Mutating a helical minibinder against an ankyrin repeat protein

The starting design was a 65-residue minibinder that laid two helices against an ankyrin repeat domain-containing protein from Lactiplantibacillus. All structures and binding outcomes described here come from computation, not experiment.

Target sequence: MLVYNASSAVRDGTFDQFKNYYSGNVDETDEFEGFNLLCMAMTNDDNPEEKLKIVHFLLEAGINVNFVTKSEHRNALHYFYNCVWRPNPEFAMKITKLLVEYGIDVNSVDKYGHVPLFYAVFDNDLDTKENEELYAWH

Starting binder: MSEKEIEERLKELFQELTKLFIEALELMASGSNSEELKAVIKEIKKISKERHALLKEKEEMEENQ

Folding the sequences together gives this model.
């Protein structure tokens, strides 16, 4: 993937590439999707060691860990478990524990009525009609 | 409950939900049977219901002030 700005660097790049493009505005958002850098970083699990460095830097720099997109009302955990199909379990645990350490709300409800866990467990028997409350955590 | 008691309970529920989320992820990663995972998810639902009820109660208290 092509890295040409801070947003593409957090998604597809190395920590060094990210630092090259990073403006110093930790709260910058994408003009098209409205993602902050943390949400953008969580849209794949490419370069997991580099991604951990980037995410840790953003969190230490004071990024809003509970930023939610206007379009979908999703935080970084929603995007990780929805966009990354069957992520490597070790990386998923490391990145989730890091986000939790900085106070991410694991019970945040998106525009579709779903918490992040819904996406993490999507391909198991828990998505039947009798588990409707899993889809709407109100 | 007082507003202060509701806020403290909400903090407790947030912490417990976080722990259960991590436990659910561990169960999925280990390939544990679906019964343990279902039990954890049922507990998450129960606590989420209490959290929702307290958030609504707090909102109503603020409207009456």

Below, residues numbered up to 65 belong to the binder, and higher numbers to the target. On the binder's first helix, F21 and L25 sat against a largely hydrophobic target surface that included L77, Y81, T96 and L117. The second helix ran past L126, L134 and W137, and made polar contacts with the target's D105 and N107. Each candidate was built on the best design so far, called the baseline, and compared with it.

The first candidate, L25Y, replaced a leucine that packed against the target's Y81 and T96. Predicted binding was greatly reduced, and no reliable pose emerged. Tyrosine is longer, more rigid and more polar than leucine, and probably did not fit between the helices.

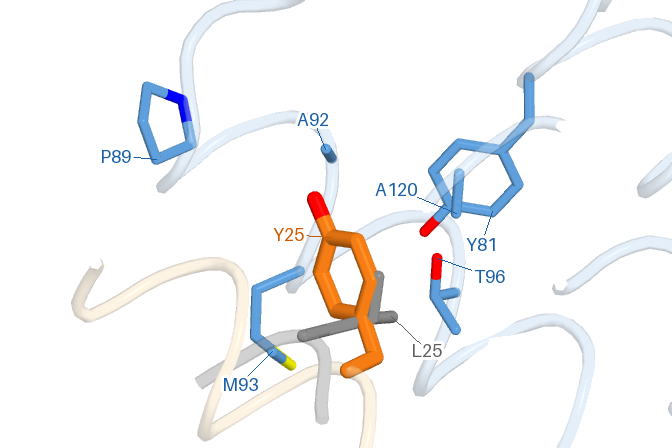
L25Y near target Y81, M93 and T96, with the old side chain in gray, the new one in orange and target residues in blue. Each close-up shows one of several predicted models, with close polar atoms joined by dashes; the description keeps to bonds found in a majority of the models.

L37F, I44M and S48L came together on the second helix. L37 had grazed N124 and L126, I44 had rested on W137, and S48 had touched W137 while hydrogen bonding to N107. The combination was computed to be highly unfavorable, leaving the binder's placement uncertain. Leucine cannot make serine's hydrogen bond, though any of the three mutations could have been responsible.

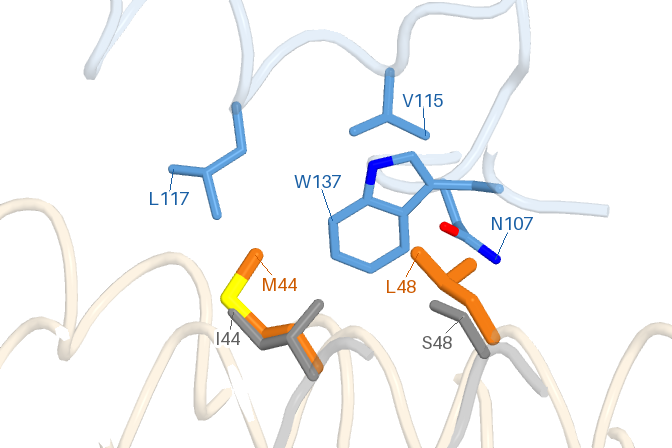
S48L and I44M, laid onto the earlier pose, with target N107, L117 and W137.

Another candidate combined L25F, I44E and K49E. L25 lay against Y81 and T96, I44 lay against W137, and K49 had no regular partner. It underperformed badly in silico, with no dependable pose. A ring at position 25 and a charge beside the target's tryptophan were both plausible causes.

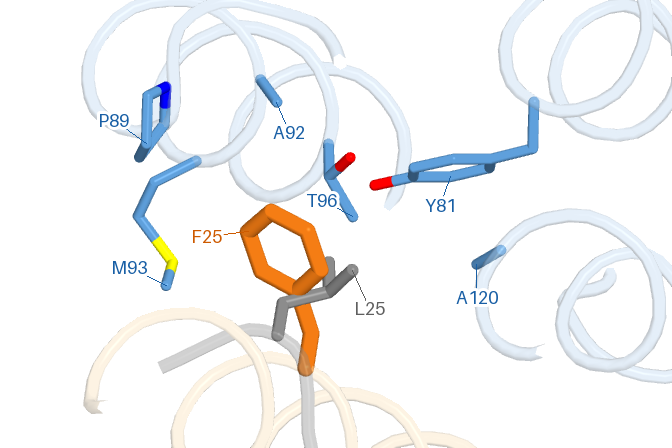
L25F with target Y81, M93 and T96.

L17I exchanged the leucine resting on N107 for its branched isomer. Predicted binding was essentially unchanged. Isoleucine still packed on N107, while elsewhere contacts with M93 and Y135 appeared and those of F21 with P116 and I44 with W137 lapsed. Similar size and hydrophobicity probably made the swap neutral. The baseline kept its leucine.

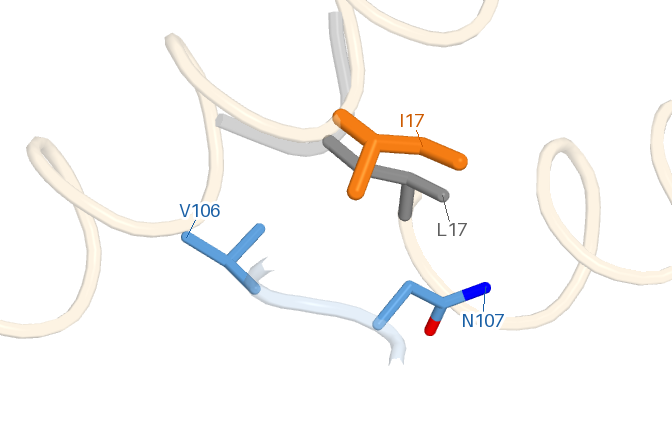
L17I with target V106 and N107.

L17F, E26A and K45R altered residues that touched N107, M93 and W137, respectively. The modelled interface deteriorated sharply, and no trustworthy arrangement remained. Phenylalanine may have crowded N107, or alanine may have left M93 uncovered, but the effects could not be separated.

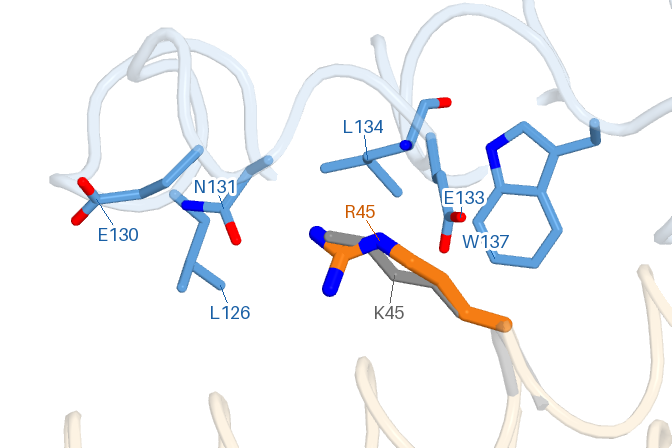
K45R, laid onto the earlier pose, with target E130, L134 and W137.

F21N changed a phenylalanine that nestled among L77, T96, V106, P116 and L117. This was predicted to be severely damaging, and the binder had no convincing pose. A small polar amide would be expected to leave this hydrophobic pocket underfilled, with few hydrogen-bonding partners to compensate.

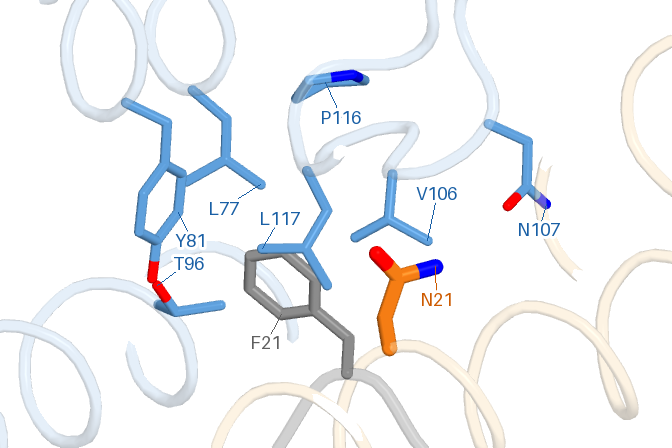
F21N with target L77, T96, V106, P116 and L117.

F14H, K45I and R51S were tried as a set. F14 had packed on D105, K45 had lain along W137, and R51 had formed a salt bridge with D105. Predicted binding fell steeply, with no well-defined complex. Both binder contacts with D105 had been altered at once, which may have mattered, although no single mutation could be blamed.

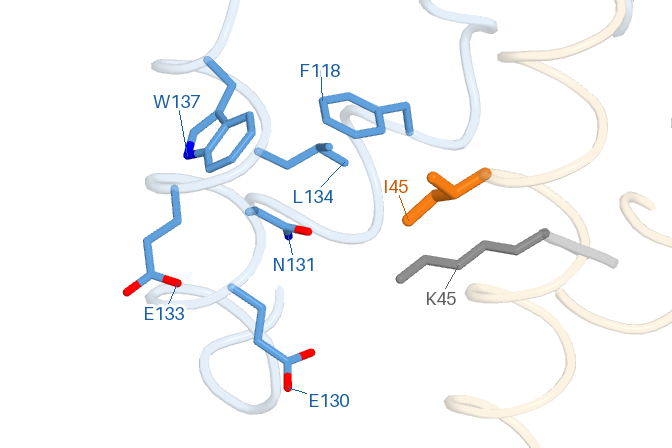
K45I with target E130, L134 and W137.

R51S was then tested alone, removing the arginine paired with D105. It was computed to be unfavorable, though less so than the triple mutant. S51 and nearby H52 both hydrogen bonded to N107, L25 gained M93, and I44 shifted from W137 to L117. These new contacts apparently did not repay the lost charge pair.

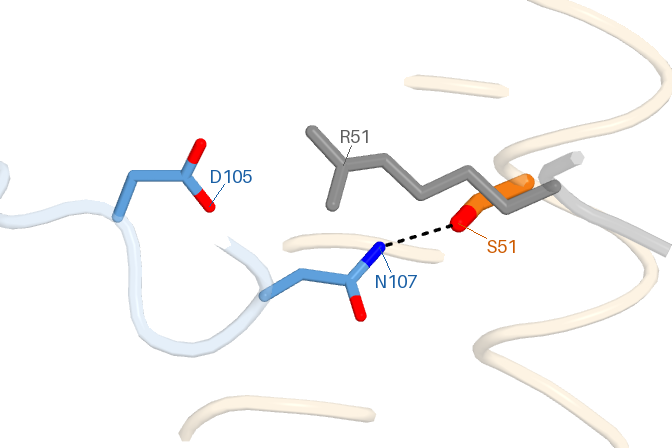
R51S with target D105 and N107.

F14Y, F21W and L25V changed the residue on D105, the ring in the hydrophobic pocket and the leucine on Y81 and T96. In silico, the candidate underperformed by a wide margin and yielded no credible pose. All three substitutions were fairly conservative, but tryptophan could have overfilled the pocket and valine could have left a gap.

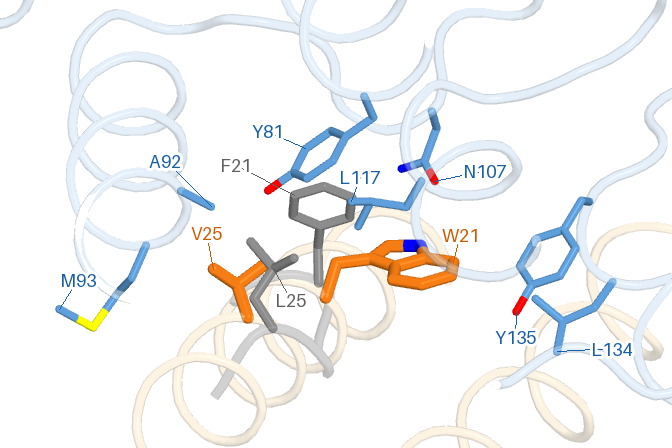
F21W and L25V with target Y81, M93 and L117.

S48N replaced the serine that hydrogen bonded to N107 and touched W137. The modelled interface deteriorated drastically, and the binder could not be placed with certainty. Asparagine can also hydrogen bond, so polarity alone was evidently insufficient. The site may require serine's small size and short reach.

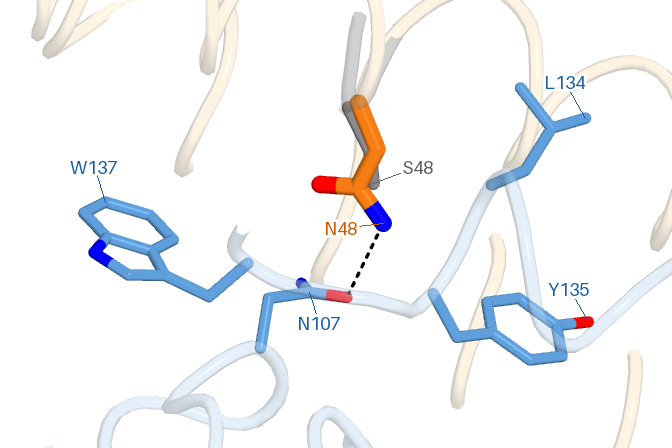
S48N with target N107 and W137.

A29F put a ring on the first helix where alanine had only brushed P89. The mutation was predicted to be advantageous. F29 packed against P87, P89, A92 and M93, and L25 took over a contact with M93 from I22. The ring probably covered a hydrophobic patch that alanine was too short to reach. This design became the baseline.

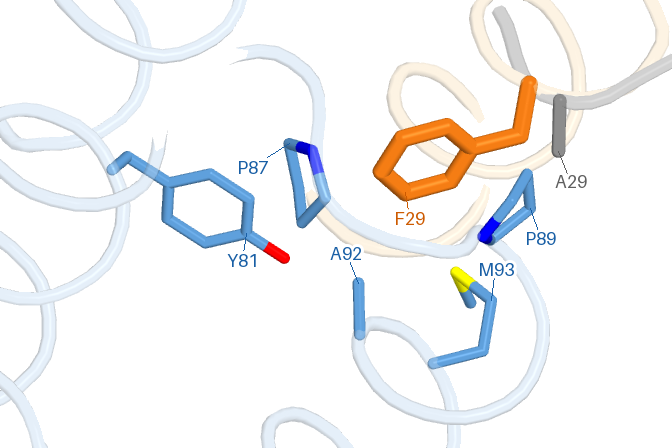
A29F with target P87, P89, A92 and M93.

K49R, made on the F29 background, changed a lysine with no lasting target contact. It was predicted to be tolerated, without appreciable gain. Arginine found no consistent partner either, as might be expected for a like-charged swap outside the interface, and it was not kept.

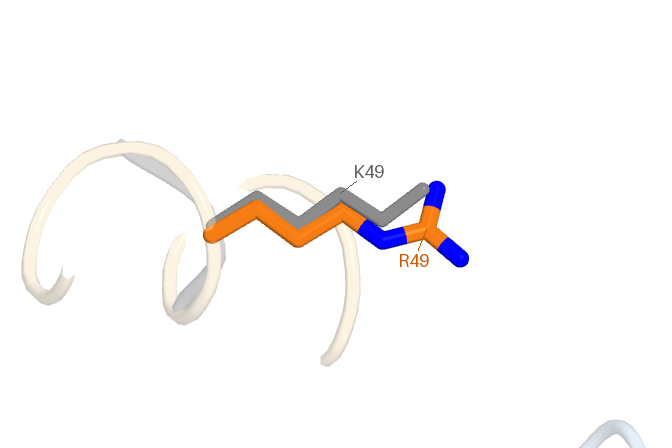
K49R, with the old binder laid onto the new pose and no target residue close enough to draw.

F21M substituted a flexible hydrophobic chain for the ring among L77, T96, V106, P116 and L117. Predicted binding was reduced. Methionine held on to only V106 and L117, although L25 now also reached L117. Together with F21N, this suggested that the pocket needed phenylalanine's broad shape as well as its hydrophobicity.

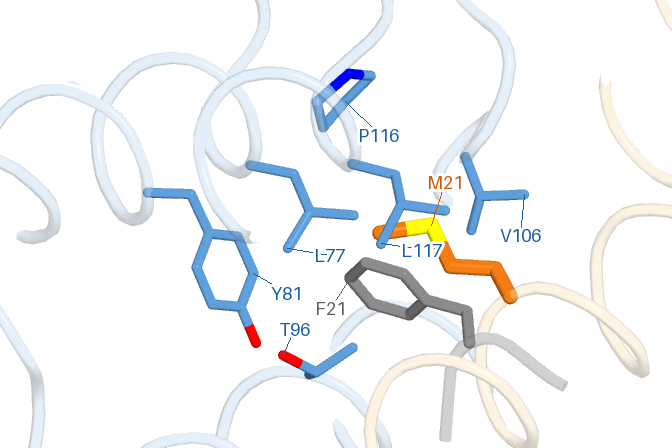
F21M with target L77, T96, V106, P116 and L117.

L17H, I22V and E26T followed. In the baseline, L17 rested on N107, I22 rested on K97, and E26 packed on M93 while forming a salt bridge with K97. The set was computed to be strongly unfavorable. H17 packed on V106 and N107, but V22 merely skimmed M93 and K97, and T26 just reached M93. Thinner packing and the missing salt bridge were likely contributors, though neither was isolated.

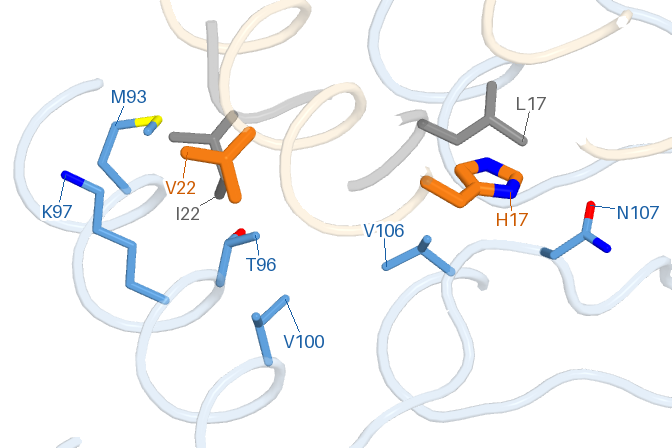
L17H and I22V with target M93, K97, V106 and N107.

L17Q, E26Q and S48Y changed the leucine on N107, the glutamate against M93 and K97, and the serine bonded to N107. They were predicted to be very damaging. Q17 touched N107 and hydrogen bonded to it and D105, Q26 kept M93 but lost the salt bridge, and Y48 packed on V109 and W137 without serine's hydrogen bond. The new contacts seemingly failed to offset the losses.

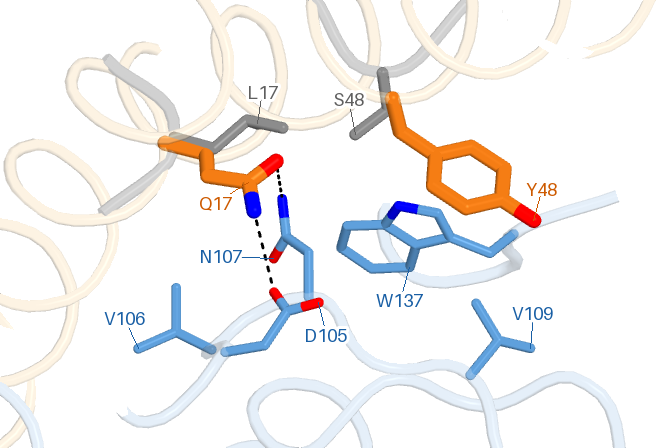
S48Y and L17Q, with the old binder laid onto the new pose, near target D105, N107, V109 and W137.

M28A trimmed a methionine that lay over A120, V121 and N124. Predicted binding stayed about the same. Alanine touched V121 and L126, F14 gained G103 and I104, I22 regained M93, and F29 lost P87. Methionine's bulk thus appeared dispensable, but the baseline was left as it was.

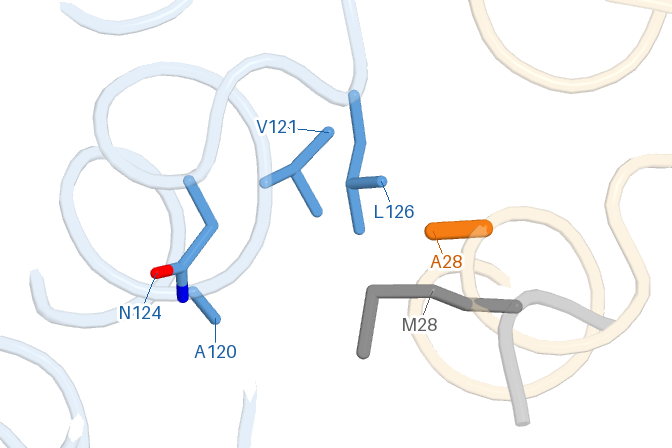
M28A with target A120, V121, N124 and L126.

T18S, M28N and K45I were introduced together. T18 had packed on V100, M28 had covered A120, V121 and N124, and K45 now only grazed L134. This candidate outperformed the baseline in silico and replaced it. N28 hydrogen bonded to the backbone of A120 while packing on V121, I45 packed on L134, and S18 lightly touched V100, I104 and V106. The backbone bond and the hydrophobic contact were both plausible gains, but no mutation could be credited alone. K45I had also appeared in a poorly faring set, so its value remained uncertain.

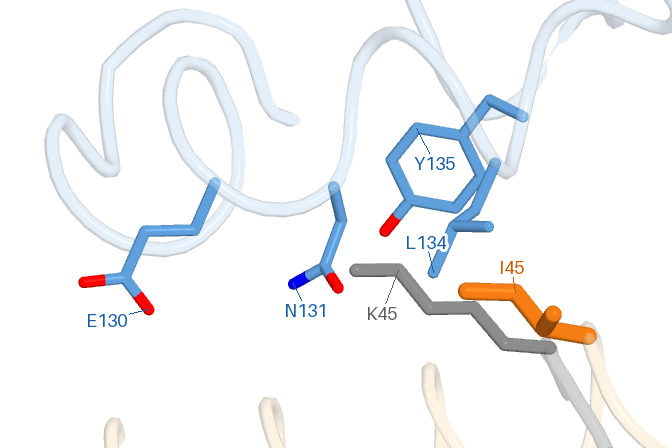
K45I with target E130, N131, L134 and Y135.

The best design overall therefore carried T18S, M28N, A29F and K45I. Its predicted binding was greatly improved over the start, and its interface was modelled with confidence.

Final binder: MSEKEIEERLKELFQELSKLFIEALELNFSGSNSEELKAVIKEIIKISKERHALLKEKEEMEENQ

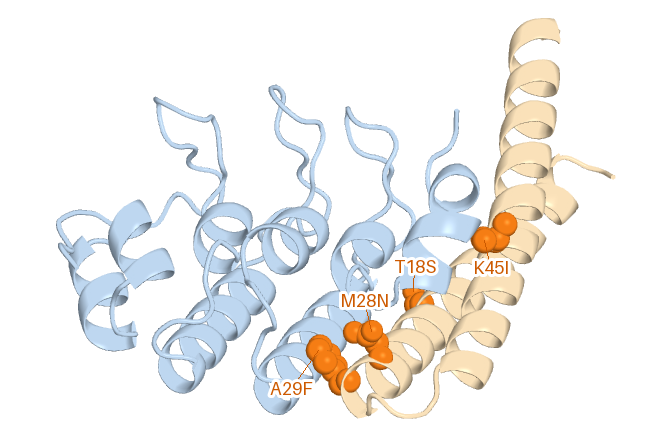
The final complex, with the target in pale blue, the binder in pale orange and side chains that differ from the start as orange spheres.

For this target, the predictions favor a hydrophobic first helix with closely matched shapes: phenylalanine at binder position 21 in the pocket around L77, V106 and L117, leucine at 25 against Y81 and T96, and a ring at 29 over P87, P89, A92 and M93. They also favor specific polar contacts, with a small serine at 48 bonded to N107 and arginine at 51 paired with D105. Glutamate at 26 beside K97, asparagine at 28 against the A120 backbone and isoleucine at 45 on L134 have weaker support, because those positions were tested mostly in combinations. Position 17 accepted leucine or isoleucine, 28 did not need bulk, and 49 took either lysine or arginine. The predictions argue against shrinking F21, putting tyrosine at 25, enlarging S48 or giving up the R51 salt bridge, even in exchange for new hydrogen bonds.